# Fitting a minibinder to the surface of CutA

CutA is a small protein known as a divalent-cation tolerance protein, and the version targeted here came from Alphaproteobacteria. The site combined two helical stretches, the loops adjoining them, and a patch of strand carrying aromatic side chains. An 83-residue minibinder faced it with a five-stranded sheet and its connecting loops.

Target sequence: MDSPVLVYTTWPKMETAAGAGQALVERKLAACVNIMPEMVSIFPWRGRVEEVREVVMIIKTRQDRLEETMSAVAEMHPYDTPAVLALPLMAVHPGYAKWIVEETTEA

Starting binder: RSVNLLRLPDGRYYAYAKFRTERGVYALEGTLDEEGIAEIYLYRSEGRPAEEYLVERVPVEDLEEFERLFREIVEEVVEEAER

Backbone model:
């Protein structure tokens, strides 16, 4: 049985995330994406702790499209080593799960 | 270098191109708004953080001119990066 899965990823700004999200949905690699317009990233870089403002994207897809979706995200990402993480789901509303699978099924 | 063109949900056009070098990634991102203003940004990344630069902000007459401008800038940046 193929099940829904989330992909967490971050982008430098809204336009970049929106462009990628549009492409993912059009290619049926995501049933939808949610973009949160502002968050703060704190991380070590070159001996210092850096702080930048970014946007968060949550991608809703299916398990058997996961590898392709993560690859497509990386291909569209302006960072050399982008944050792209798969998150399993404990449970999903049955109708929503069905919708995710339907929208990530090639015709 | 391949250029991808999309229509964003807010009505703007979006163009994107990316290429990899020995030291990292260069990416170009362009938008064309409803008023005909093209904005083109360059990203340079050696890992996670990217430096972002506004390369161009100009009016264009139509989508065809936007695509031409974007491709010209991509070519210029590729030449600079390969020097």
């Amino acid at each position: 049985m193929d099940s829904p899965v989330l992909v967490y990823t971050t982008w430098p700004k809204m336009e970049t995330a929106a462009g990628a999200g549009q492409a993912l949905v059009e290619r049926k690699l995501a049933a939808c994406v949610n973009i949160m317009p502002e968050m703060v990233s704190i991380f070590p870089w070159r001996g210092r702790v850096e702080e930048v403002r970014e946007v968060v994207m949550i991608i809703k897809t299916r398990q058997d499209r996961l590898e392709e979706t993560m690859s497509a995200v990386a291909e569209m990402h302006p960072y050399d080593t982008p944050a792209v993480l798969a998150l399993p789901l404990m449970a999903v509303h049955p109708g929503y799960a069905k919708w995710i699978v339907e929208e990530t099924t090639e015709a | 270098r391949s250029v991808n063109l999309l229509r964003l949900p807010d009505g703007r056009y979006y163009a994107y191109a990316k290429f990899r070098t020995e030291r990292g990634v260069y990416a170009l991102e362009g938008t064309l708004d409803e008023e005909g203003i093209a904005e083109i940004y360059l990203y340079r990344s050696e890992g996670r953080p990217a430096e972002e630069y506004l390369v161009e902000r100009v009016p264009v007459e139509d989508l065809e001119e936007f695509e031409r401008l974007f491709r010209e800038i991509v070519e210029e940046v590729v030449e600079e990066a390969e020097r």

None of these binders was made or tested, so every structure and binding effect described here is a prediction. Each candidate added mutations to the working design, the best binder up to that point, and was compared with it.

## The rim of the binder's sheet

With L8A + G24Y installed, the binder was predicted to be inferior. Binder Leu8 had rested against target Ala18, while Gly24, in a loop, had only grazed target Asp80. The candidate could not be placed reliably on the target, so its new contacts were unknown. Alanine may have given up useful nonpolar surface, or tyrosine may have strained the loop, but the two effects could not be separated.

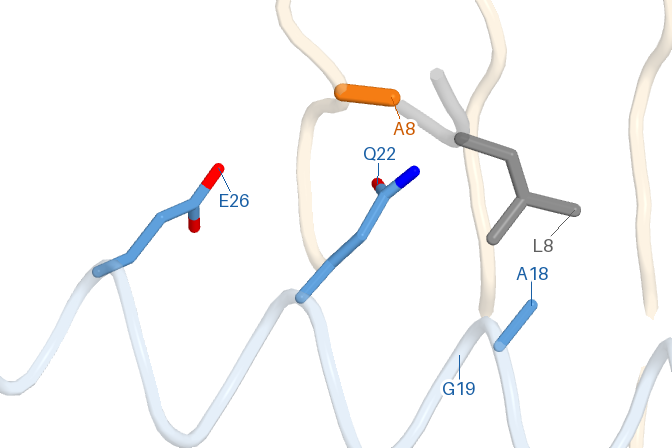
L8A near target Ala18, Gly19, Gln22 and Glu26, with the old side chain in gray, the new one in orange and the target's residues in blue. The close-ups each come from a single predicted structure, whose polar contacts are dashed; the discussion ignores those that don't recur across predictions.

According to the prediction, the Y41E variant bound less well than the working design. Tyr41, on the binder's fourth strand, had made only glancing contact with target Lys13. Glutamate might seem a natural partner for lysine, yet no dependable binding geometry emerged, and the slim original contact did not explain why. The starting binder remained the working design.

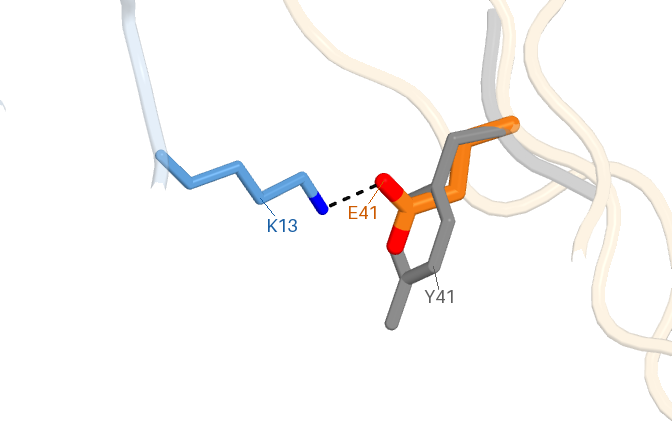
Y41E beside target Lys13.

## The third strand and the loop facing target Asp80

The binder bearing E29W + E46Q was expected to hold the target about as well as the working design. On the third strand, Glu29 had formed a salt bridge with target Lys13 and hydrogen bonds with Thr16. Tryptophan replaced these with nonpolar contact against target Thr16, Met76 and Pro78. In the loop, Gln46 gave up the glutamate's salt bridge to target Arg46 and only brushed its neighbors, while binder Arg12 lost its hold on target Glu15. New packing may have offset the missing charge pairs. Neither mutation was kept.

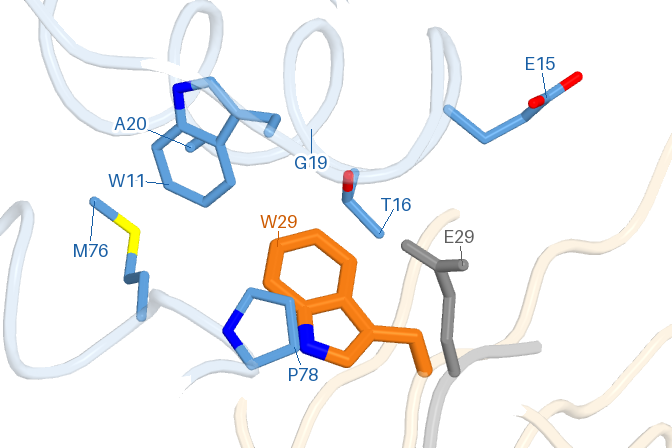
E29W among target residues including Thr16, Met76 and Pro78.

Given G47R, the variant was expected to fall short of the working design. Binder Gly47 had hydrogen-bonded, backbone to backbone, with target Asp80 and Thr81, whereas the arginine version had no trustworthy placement. Glycine can adopt backbone angles that other residues resist and allows two chains to approach closely. Either property could have mattered here, and the glycine stayed.

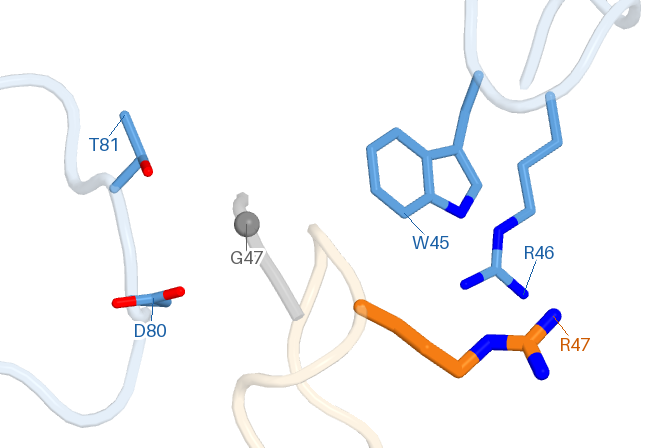
G47R, laid onto the earlier design's pose, near target Trp45, Arg46, Asp80 and Thr81.

## The face against the target's helices

Predicted binding under Y16F improved. Tyr16, on the binder's second strand, had leaned on target Met76 and hydrogen-bonded to the backbone of Met76 and His77. Phenylalanine lost those bonds but lay against Met76, His77 and Pro78 together, and binder Tyr14 gained contact with target Thr16. A buried hydroxyl must repay the cost of leaving water, and removing this one probably let the ring settle more fully into a largely nonpolar patch. Y16F entered the working design.

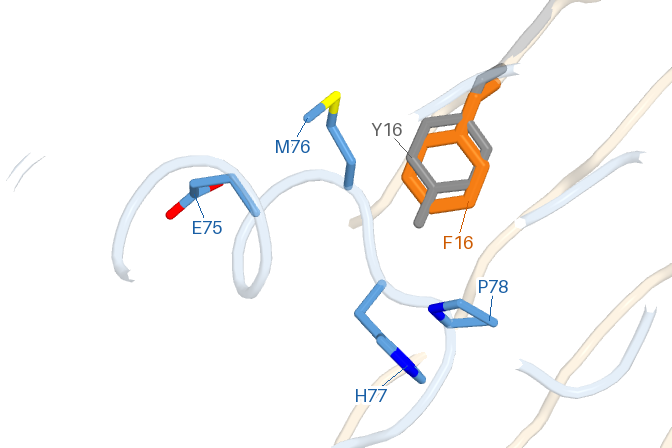
Y16F with target Glu75, Met76, His77 and Pro78.

The L8K variant was predicted to lower affinity. On the first strand, the leucine's contact with target Ala18 gave way to a salt bridge between lysine and target Glu15. Farther off, binder Phe16 slipped from target Pro78, and Gly47 lost its backbone bond to Asp80. An exposed salt bridge competes with water, and this one apparently did not make up for the lost packing. Leu8 was retained.

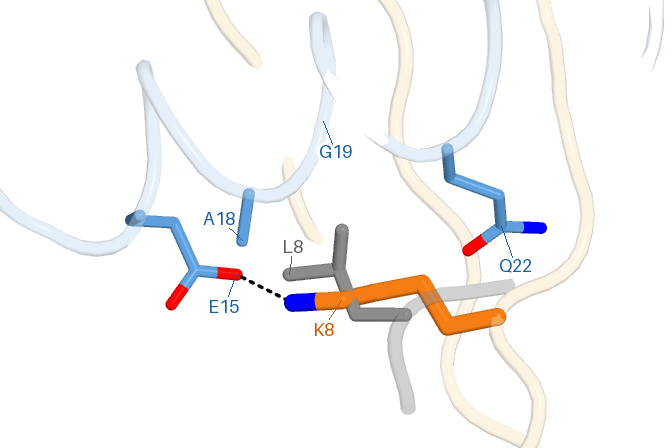
L8K near target Glu15, Ala18, Gly19 and Gln22.

With L6V + P49R installed, the model pointed to a stronger binder. Leu6, on the first strand, had been touching target Gly19, and valine reached both Gly19 and Gln22. In the loop, Arg49 lay against target Phe43 and Trp45, just as proline had. Binder Glu46 also gained contact with Trp45, although Glu29 and Gly47 lost hydrogen bonds to the target's backbone. Valine favors strands and may have fitted the helix more neatly, but neither mutation could take the credit alone. Both were carried forward.

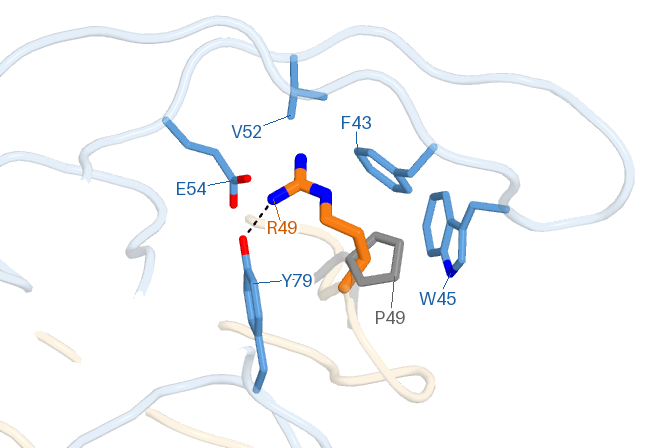
P49R with target Phe43, Trp45, Val52, Glu54 and Tyr79.

## Around target Pro78 and the adjoining helix end

According to the prediction, Y43T left binding essentially unchanged. Tyr43, on the binder's fourth strand, had spanned target Pro12 and Pro78, while the smaller threonine reached only Pro78. Binder Lys18 lost its bond to target Tyr79 and Glu29 its salt bridge to Lys13, but Gly47 regained its bond to Asp80. The large ring therefore seemed dispensable, though with no gain from replacing it, Tyr43 stayed.

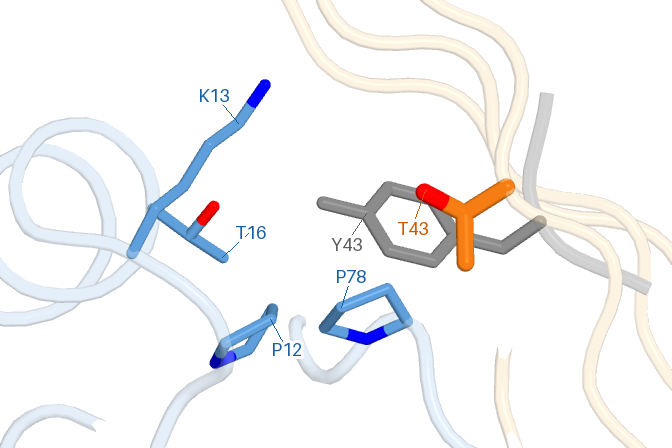
Y43T near target Pro12, Lys13, Thr16 and Pro78.

The binder bearing K18L was predicted to bind far more weakly than the working design. Lys18, on the second strand, had rested on target His77 and hydrogen-bonded to the backbone of Ala74, His77 and Tyr79. This is where a target helix ends, leaving carbonyl oxygens that suit a positively charged amino group. Leucine could offer them no hydrogen bonds, a likely reason that no convincing complex was found.

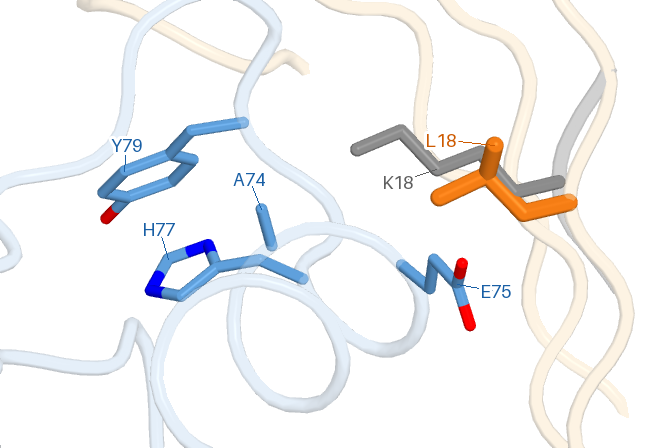
K18L beside target Ala74, Glu75, His77 and Tyr79.

Given K18H, the variant was also expected to fall far short, and its position on the target was again uncertain. Histidine can donate hydrogen bonds, but it is shorter, stiffer and mostly uncharged at neutral pH. It probably could not reproduce the lysine's bonds to target Ala74, His77 and Tyr79. Polarity alone seemed insufficient, and Lys18 was kept.

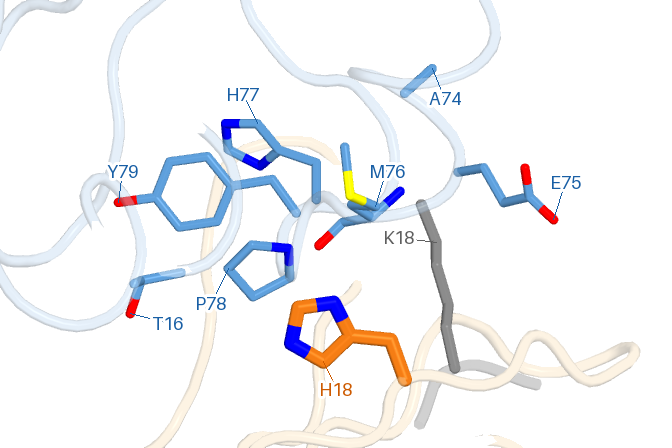
K18H among target residues including Ala74, His77, Pro78 and Tyr79.

Computed binding under F16Y was severely impaired. Restoring the binder's original tyrosine shrank the ring's contact from target Met76, His77 and Pro78 to Met76 alone, and the earlier backbone hydrogen bonds did not return. Binder Tyr14 also lost touch with target Glu15, and Glu29 lost its salt bridge to Lys13. This reinforced the inference that the hydroxyl hindered the ring's fit, so Phe16 remained.

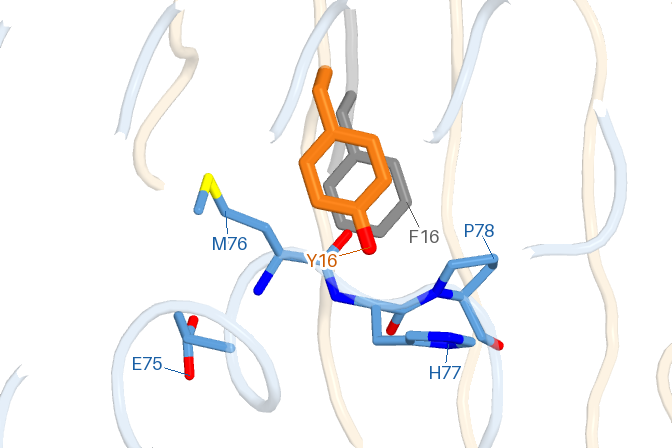
F16Y with target Glu75, Met76, His77 and Pro78.

## The margins near target Trp45 and Lys13

The R49V variant was predicted to preserve affinity. Valine met the same target rings, Phe43 and Trp45, and the only contact lost was between binder Thr31 and target Glu15. Proline, arginine and valine had now all covered this patch, suggesting that it needed some hydrocarbon surface and had little use for the positive charge. Arg49 stayed in the working design.

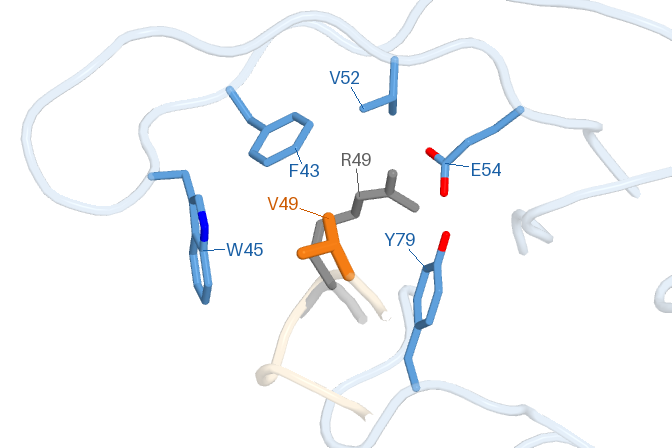
R49V with target Phe43, Trp45, Val52, Glu54 and Tyr79.

With Y41N installed, the binder came out roughly equivalent in the prediction. Asparagine skimmed target Lys13 as lightly as tyrosine had, while binder Arg12 and Thr31 lost some contact with target Glu15. The ring was evidently not essential. The earlier setback with glutamate may thus have involved its charge, although that candidate came from a different working design. Tyr41 was left in place.

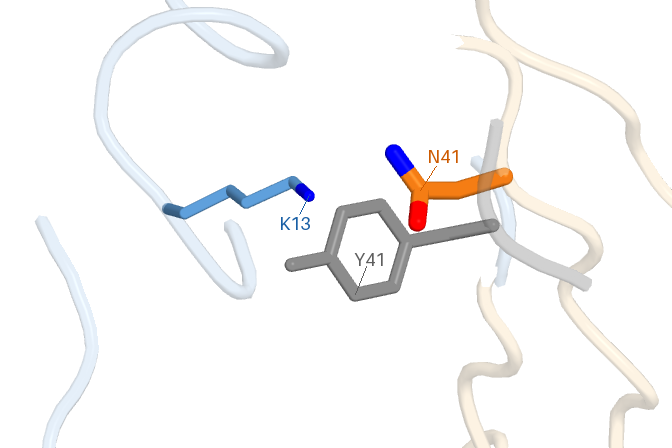
Y41N beside target Lys13.

According to the prediction, the E46L variant bound better than the working design. In the binder's loop, Glu46 had touched target Trp45, made a backbone hydrogen bond with it and formed a salt bridge with target Arg46. Leucine kept only the packing against Trp45, and binder Thr31 and Ser45 lost contact with target Glu15 and Tyr79, respectively. The contacts alone did not explain the gain, but a nonpolar side chain is plausibly cheaper to bury against tryptophan than a charged one. E46L was adopted.

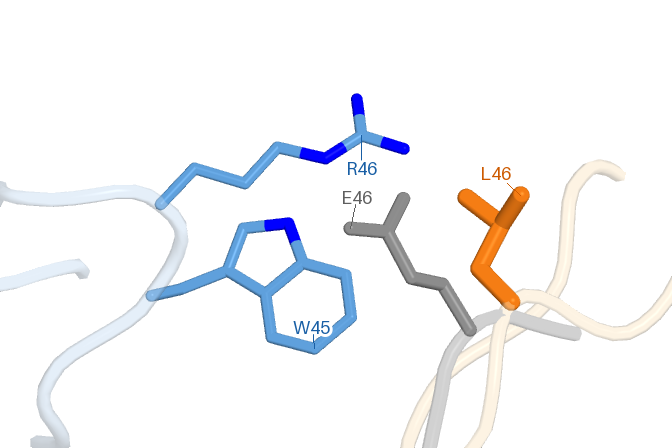
E46L beside target Trp45 and Arg46.

The binder bearing E52K was expected to hold the target far less well. Glu52, on the fifth strand, had formed a salt bridge with target Lys13, which the new lysine hardly reached. Binder Glu29 lost its packing against target Thr16, and Leu46 came away from Trp45. Gains elsewhere, including a salt bridge from binder Arg49 to target Glu50, did not compensate. Turning an attraction into a repulsion was the likely cause, and Glu52 was kept.

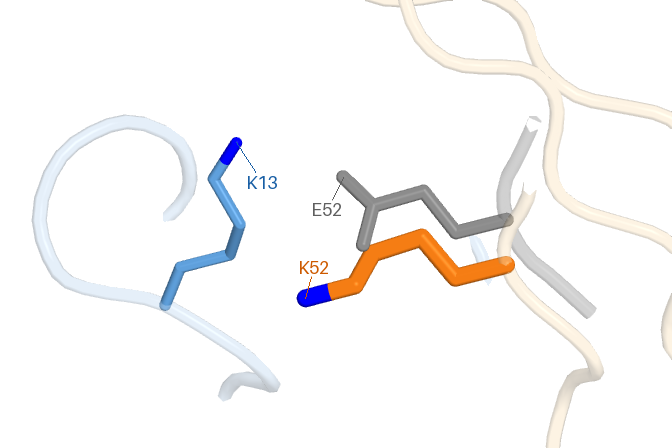
E52K beside target Lys13.

## The first strand beside target Met76

Given N4L, the variant was expected to surpass the working design. Binder Asn4 had made only faint contact with target Met76. Leucine settled against both Met76 and Ala23, with no other contacts changing. It probably extended the nonpolar patch that binder Phe16 already occupied, and it was carried forward.

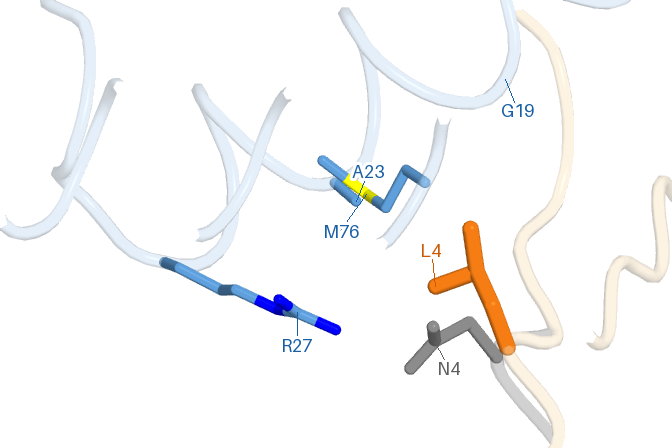
N4L with target Gly19, Ala23, Arg27 and Met76.

## The whole interface

The best design overall carried N4L + L6V + Y16F + E46L + P49R. It was predicted to bind far better than the starting binder, with a confidently modelled interface.

Final binder: RSVLLVRLPDGRYYAFAKFRTERGVYALEGTLDEEGIAEIYLYRSLGRRAEEYLVERVPVEDLEEFERLFREIVEEVVEEAER

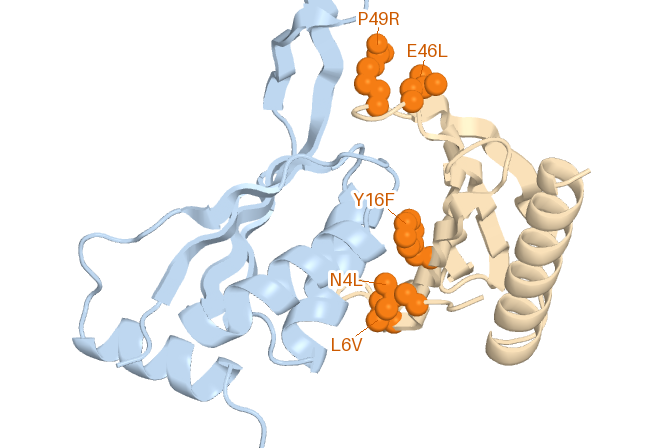
The final complex, with the target in pale blue, the binder in pale orange and the side chains that differ from the start as orange spheres.

Against this target, the predictions favored a nonpolar sheet face with a few well-placed polar anchors. Binder Phe16 covered target Met76, His77 and Pro78, and Leu4 bridged Met76 and Ala23. Val6 and Leu8 lay along the helix bearing target Ala18 and Gly19, though valine's contribution was never isolated. In the binder's loop, leucine at 46 suited target Trp45, and Gly47 allowed backbone pairing with target Asp80 and Thr81.

The polar anchors best supported by the predictions were binder Lys18, reaching the backbone at the target's helix end, and Glu52, paired with target Lys13. Binder positions 41, 43 and 49 were more forgiving, accepting asparagine, threonine and valine, respectively.

The predictions argued against a hydroxyl on the ring at binder position 16, leucine or histidine at 18, arginine at 47, lysine at 8 or 52, and glutamate at 41. They gave little reason to add salt bridges for their own sake, especially at the expense of nonpolar contact.